# Editing a minibinder against the branched-chain alpha-keto acid dehydrogenase E1 beta chain

The target is the beta chain of the bacterial branched-chain alpha-keto acid dehydrogenase E1 component.

Target sequence: MPDEPYTIELGKADIKRIGDDLTIVSYGLGVHWALEVAETLSKEGAEIEVLDLCSLIPWDKQAVLSSIRKTNRAVILHEANLTGGIGAEIAAVIAEEGFTDLDAPVMRLASLDTPIPFNKQMEQHIYWPKDHLPEKVRRVLEF

Starting binder: MEEFERLMREAAESGKPKLEIRRIKKTIIEALREYDKRKGVSEKEATNHVFDIREIYYDFYGISAAFLNENRRRFRNR

This is the structural model for those sequences.
Amino acid sequence: MPDEPYTIELGKADIKRIGDDLTIVSYGLGVHWALEVAETLSKEGAEIEVLDLCSLIPWDKQAVLSSIRKTNRAVILHEANLTGGIGAEIAAVIAEEGFTDLDAPVMRLASLDTPIPFNKQMEQHIYWPKDHLPEKVRRVLEF
Amino acid sequence: MEEFERLMREAAESGKPKLEIRRIKKTIIEALREYDKRKGVSEKEATNHVFDIREIYYDFYGISAAFLNENRRRFRNR
Repeated sequence: MPDEPYTIELGKADIKRIGDDLTIVSYGLGVHWALEVAETLSKEGAEIEVLDLCSLIPWDKQAVLSSIRKTNRAVILHEANLTGGIGAEIAAVIAEEGFTDLDAPVMRLASLDTPIPFNKQMEQHIYWPKDHLPEKVRRVLEF
Repeated sequence: MEEFERLMREAAESGKPKLEIRRIKKTIIEALREYDKRKGVSEKEATNHVFDIREIYYDFYGISAAFLNENRRRFRNR
């Protein structure tokens, strides 16, 4: 699509939900699940900020660090089939450049609408059925 | 700084739910950051002021104290 004018907004994240208590950094279909988790936890009194990166190359480091400066807690949530290095890179940047604002370690989560294949369950530190995601985010919220 | 620390201590001793106290902590920290900015306090000194407030909160709740102490130690060693 090089024949359309581009704005200087490339590489800018979008705040899909404002919250003060924890930031979910999201991309791809993970944004959908982040919003569902935020709604579930809102019924429990917590207000979760959902940040959609929109672009991964480049991703919006300043938006991420600014959100975490406000909320002090971070989860990275994405669709399991988007496995690569980018979630680990985001977590590492937060831990290295935002650590003075963190009240809890960063957690990475990935999920699917359908059951996770067995080989991805062996990588399971981050792979969970979507129904389990609120409990995982709640652990970071309550750390 | 003494006034910000007093406000944080009052909130921590209030008996309010933890999440509500955490939100009060954030408000105190925002005010402290604005005050330090107006006074021309260095970024390093302002960060230490914020750590002072955060330590007051965690003295009452304990769970994140080791995590906070490690991060403050890393910051001092930069």

All structures here were modeled, so every effect on binding is a prediction rather than a measurement.

## R22N/S64D

R22N/S64D was computed to be favorable and became the baseline. In the binder's second helix, R22 had pressed against target R73, pairing like charges. Neutral N22 hydrogen-bonded to R73 instead and kept the bond to the target's L141 backbone, plausibly relieving repulsion. In a binder loop, D64 lost serine's bonds to the target backbone at D103 and F143. This variant alone could not separate the two effects.

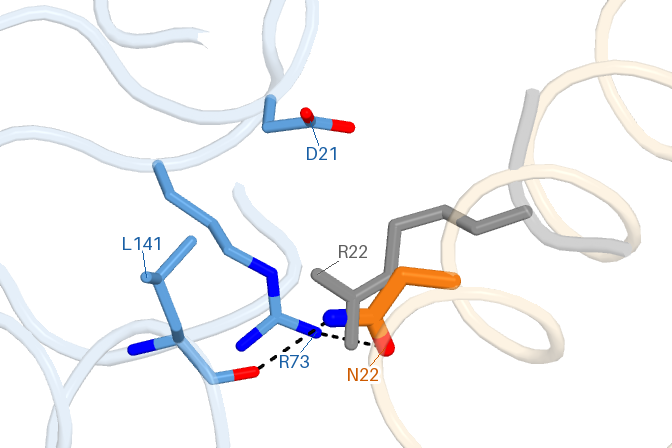
R22N near target D21, R73 and L141, with the old side chain gray, the new one orange and target residues blue. Only one of the repeated predictions is pictured each time, with dashes for its possible hydrogen bonds; the text counts only contacts that most of the models share.

## F51M

F51M made a much poorer predicted binder. From the binder's third helix, F51 had rested on target F99 and T100, while methionine reached only T100. Binder N22 also lost its hydrogen bonds. A rigid phenyl ring may support this region better than a flexible chain.

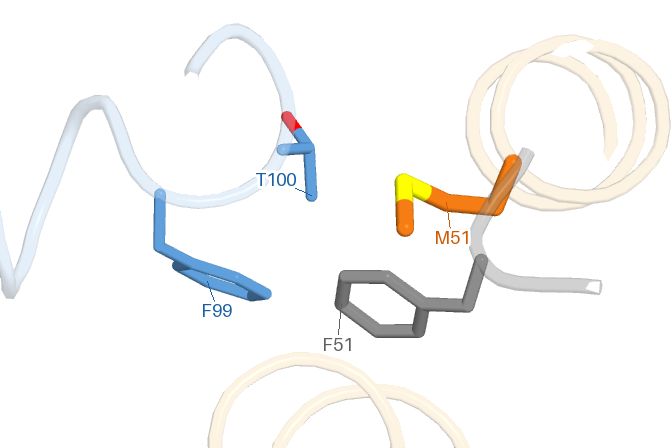
F51M beside target F99 and T100.

## R33E

R33E was predicted to be strongly deleterious. Binder R33, in the second helix, had formed a salt bridge with target D101 and a hydrogen bond to the T100 backbone. Glutamate made no lasting contact. Those interactions apparently outweighed the cost of having arginine near target R69.

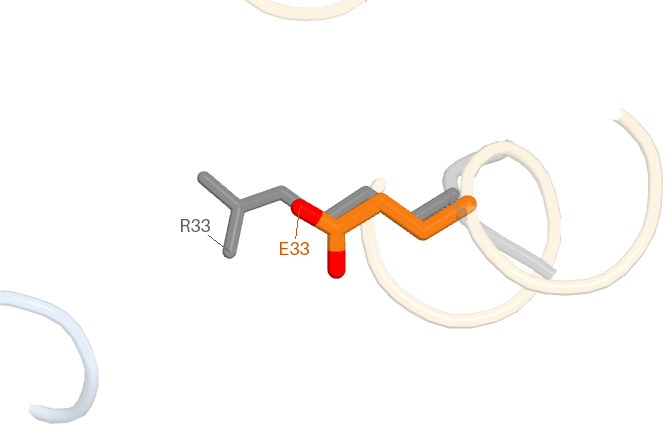
R33E with the old binder overlaid on the new pose and no target residue near enough to draw.

## I63M/N71D

With I63M/N71D, the design was less likely to bind, by the model. The binder's loop residue I63 had lain against target F143, and N71, in the fourth helix, against target F99. Neither replacement held its contact. A charged aspartate is a poor partner for a phenyl ring, though either edit could have been responsible.

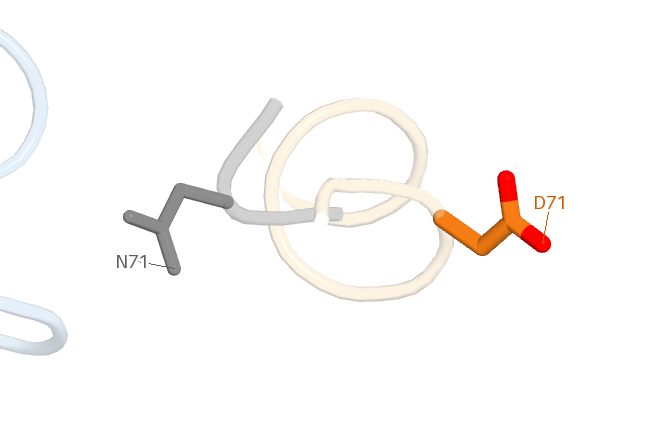
N71D with the old binder overlaid on the new pose and no target residue within drawing range.

## F51Y/N71V

F51Y/N71V was computed to be highly unfavorable. Binder V71 still touched target F99, but Y51 lost phenylalanine's contacts with both F99 and T100. The added hydroxyl may have been hard to accommodate. That would fit a preference for phenylalanine at 51, although valine's share is unknown.

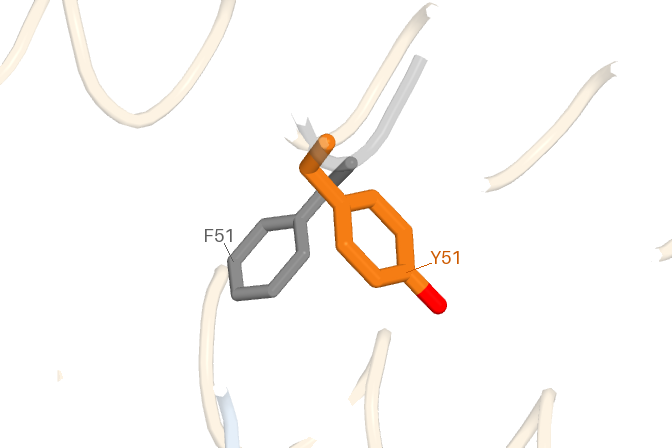
F51Y with the old binder overlaid on the new pose and no target residue close enough to show.

## K25N/R54E

The model made K25N/R54E far less likely to bind. Binder K25 and R54, on the second and third helices, had both formed salt bridges with target D103. R54 had also hydrogen-bonded to the target backbone from T100 through L102. N25 made no persistent contact, and E54 put a negative charge beside D103, probably turning attraction into repulsion.

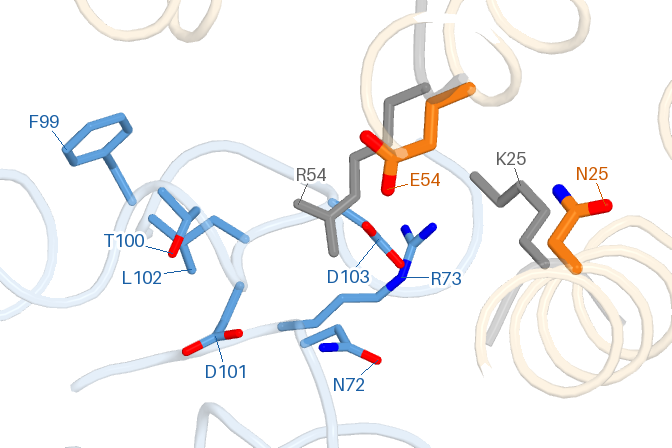
K25N and R54E with target N72, R73 and F99 through D103.

## R23V/F67M

R23V/F67M gave a much poorer predicted binder. In the binder's second helix, R23 had paired with target D21 and bonded to the G45 backbone, whereas valine only grazed D21. In the fourth helix, F67 had covered target A104, P105 and F143, and methionine retained just P105. Polar and nonpolar contacts went together, leaving the main cause unclear.

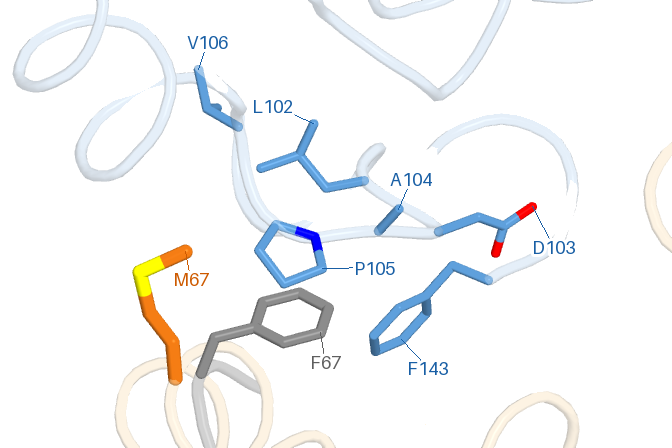
F67M near target L102 through V106 and F143.

## R54E/F75M

R54E/F75M was predicted to be severely deleterious. Binder E54 made no stable contact, giving up arginine's hold on target T100 through D103. In the binder's fourth helix, M75 touched target T100 where phenylalanine had touched F99. The recurrence of R54E cast suspicion on that edit, but it had again come with a partner.

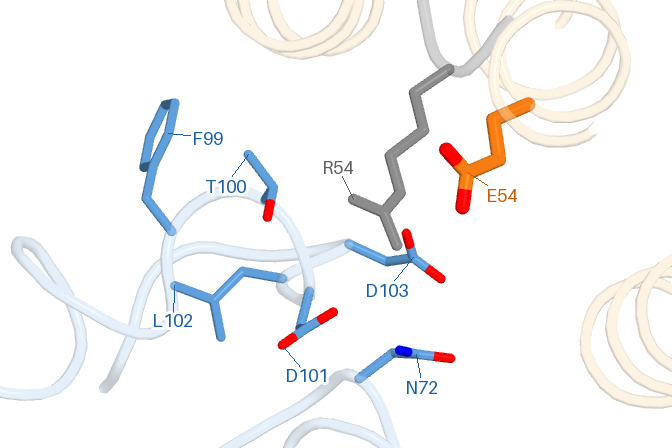
R54E with target N72 and F99 through D103.

## R54Y

On its own, R54Y was computed to be strongly unfavorable. Binder Y54 lay against target D103 and hydrogen-bonded to it, but the salt bridge and backbone bonds disappeared. Arginine can donate hydrogen bonds to several carbonyls while balancing an acid, which likely explains why tyrosine could not stand in.

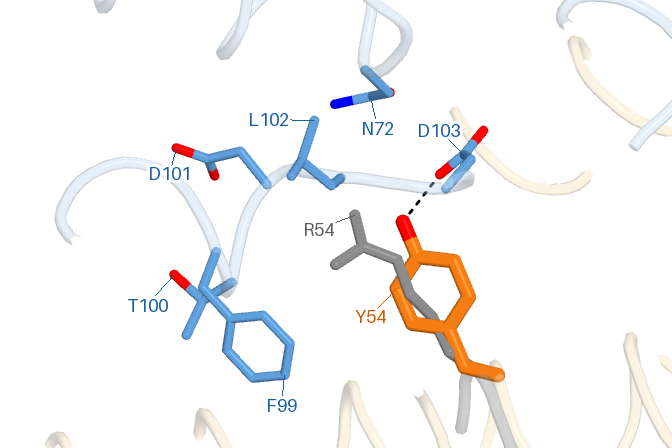
R54Y beside target N72 and F99 through D103.

## N22R

The reversion N22R was a poorer predicted binder. Binder R22 kept the bond to the target's L141 backbone, but again crowded positively charged R73 in place of hydrogen-bonding to it. Because D64 remained, this comparison showed that asparagine contributed in its own right, probably by avoiding the repulsion.

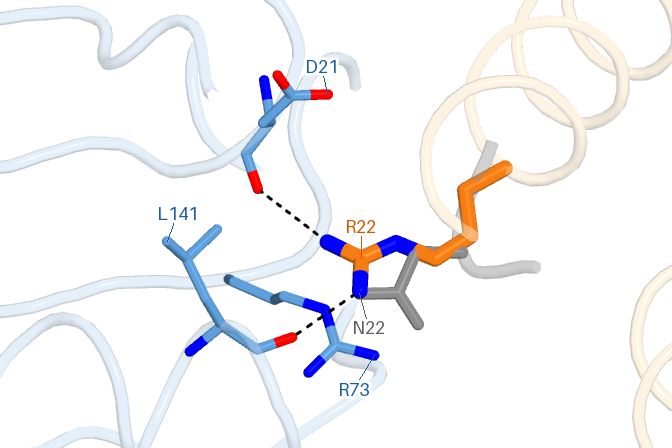
N22R near target D21, R73 and L141.

## R23Y

R23Y was predicted to be roughly neutral and was not kept. Binder Y23 lost the links to target D21 and G45 and settled against D20. Binder K26 also gained contacts with target T71, which may have compensated. The salt bridge from position 23 therefore looked replaceable.

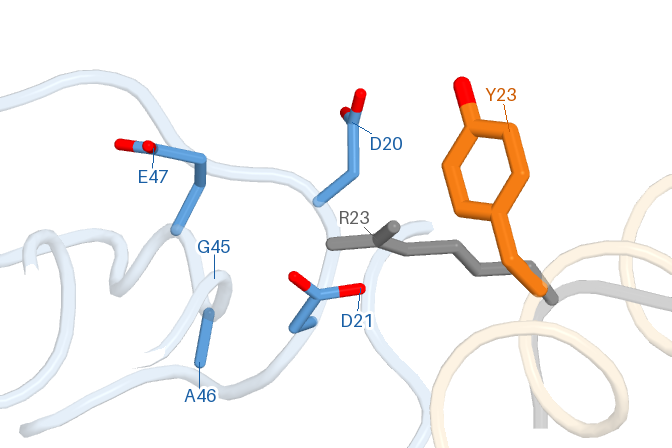
R23Y with target D20, D21 and G45 through E47.

## R33M/F67M

R33M/F67M was less likely to bind, by the model. Binder M33 could not replace arginine's bonds to target D101 and T100, and M67 only brushed target P105. Binder L68 picked up a contact with target A104, perhaps a partial offset. Both losses echoed earlier variants, but their separate costs remained unknown.

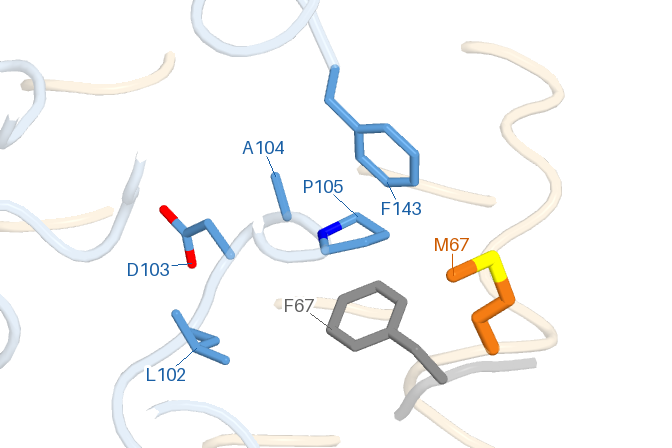
F67M beside target L102 through P105 and F143.

## R54I/Y58V

R54I/Y58V was computed to be very unfavorable, and the model could not place it reliably. Binder Y58, a helical turn from R54, had bonded to the target's D103 backbone and leaned on F143. The new contacts could not be read, but neither isoleucine nor valine has a side chain capable of hydrogen bonding.

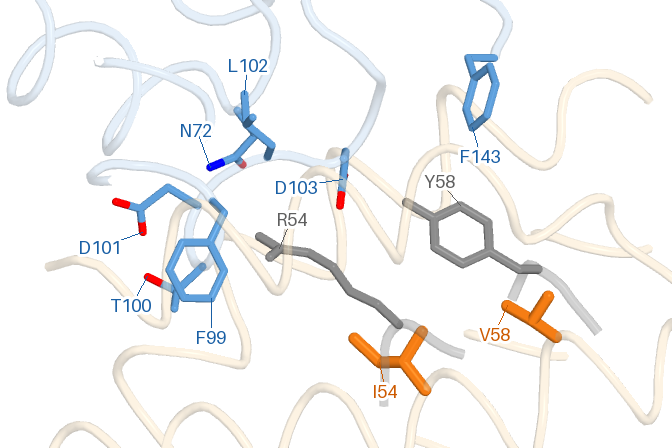
R54I and Y58V overlaid on the earlier design's pose, with target N72, F99 through D103 and F143.

## T27I

T27I was predicted to be beneficial and joined R22N/S64D in the baseline. Neither residue at this position in the binder's second helix made sustained contact with the target, so direct contacts did not explain the gain. Elsewhere, binder K26 switched its backbone bond from target K70 to T71, Y57 bonded to the target's F143 backbone, and F67 reached target L102. Binder F51 lost its contact with target F99. Isoleucine favors helices more than threonine does and may have steadied the binder.

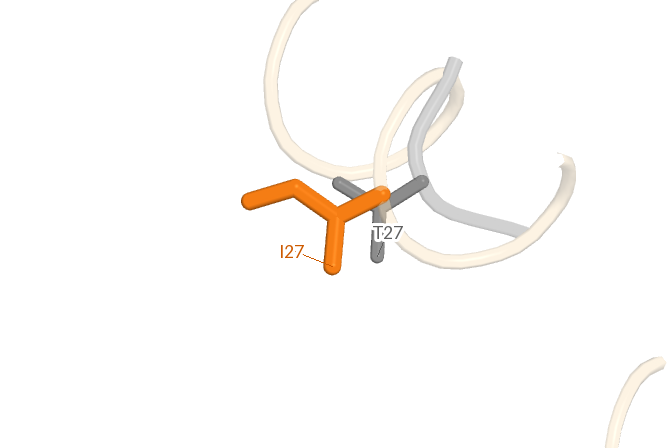
T27I, with no target residue near enough to draw.

## A31E

A31E produced a poorer predicted binder. This position in the binder's second helix stayed off the target before and after the edit. However, binder K18 lost its hold on target E142, and N22 its bond to target R73. A larger, charged side chain may have disturbed the helix's packing, though the cause was uncertain.

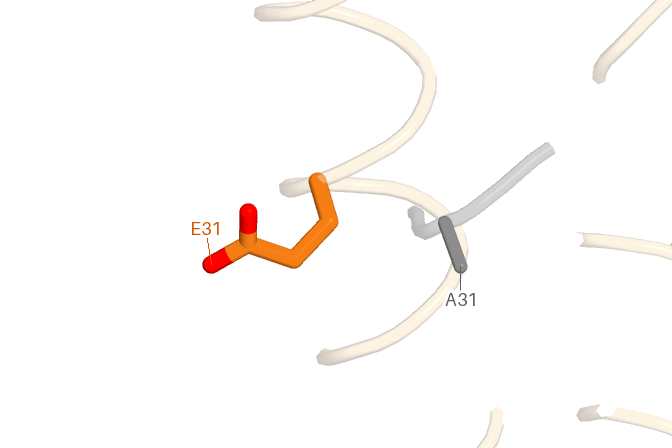
A31E, with no target residue within drawing range.

## F67Y/R74L

By the model, F67Y/R74L was much less likely to bind. Binder F67 had sat on target L102, A104 and P105. R74, further along the fourth helix, had bonded to the target's A95 backbone and lain against F99. Neither replacement stayed in contact. A hydroxyl may suit the nonpolar patch poorly, and leucine lacks arginine's reach and donors, but neither edit was tested alone.

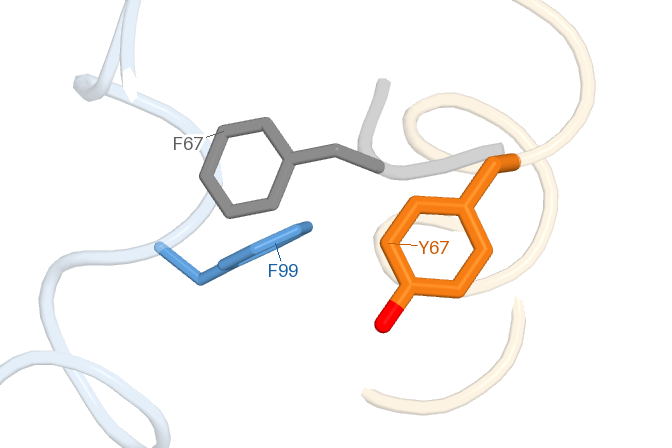
F67Y with the old binder overlaid on the new pose and target F99 shown.

## A66K

A66K was predicted to be essentially neutral and was not carried forward. At this site in the binder's fourth helix, neither alanine nor lysine engaged the target. Binder K18 stopped resting against target E142, with little apparent consequence. The added charge probably had room away from the interface.

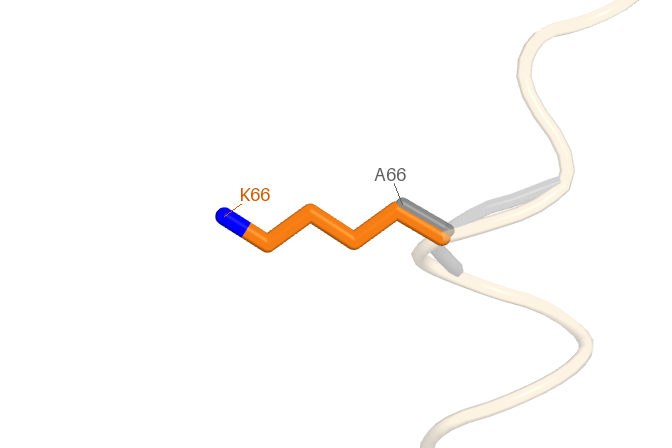
A66K, with no target residue close enough to show.

## The resulting design

The best design was R22N/S64D/T27I, a far better predicted binder than the starting sequence, with a confidently modeled interface.

Final binder: MEEFERLMREAAESGKPKLEINRIKKIIIEALREYDKRKGVSEKEATNHVFDIREIYYDFYGIDAAFLNENRRRFRNR

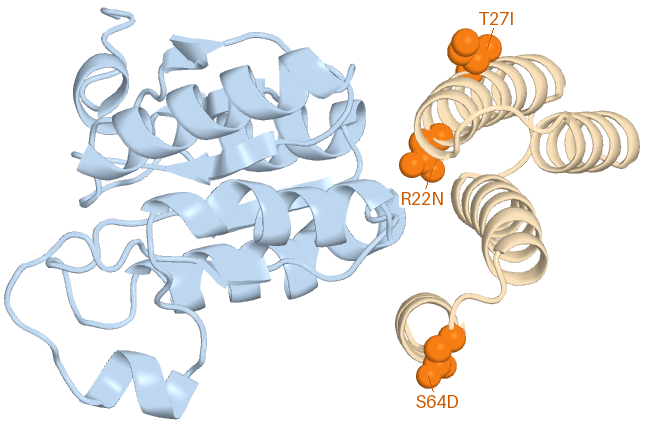
The final complex, with the target pale blue, the binder pale orange and the side chains changed from the start as orange spheres.

## What this target wants from a binder

The predictions favor positive charge facing the target's acidic D101 and D103. Binder R54, which also bonded to the backbone there, was central: every variant replacing it fared far worse. Binder R33 paired with D101, and reversing its charge was very costly. Binder K25 also met D103 but was never edited alone. Beside target R73, the model prefers neutral asparagine to arginine at binder position 22.

For packing, the predictions favor phenylalanine at binder 51, against target T100, and probably at 67, against target L102, A104 and P105. Variants with methionine or tyrosine at either site all did worse, though only F51M was isolated. Binder Y58 and I63 met target F143, while N71, R74 and F75 gathered around target F99. These were changed only in pairs, so keeping them is the cautious choice.

Elsewhere, the model tolerates tyrosine at binder 23 and lysine at 66, and favors isoleucine over threonine at 27. It argues against glutamate at binder 31 and 33, and against any acid facing target D103.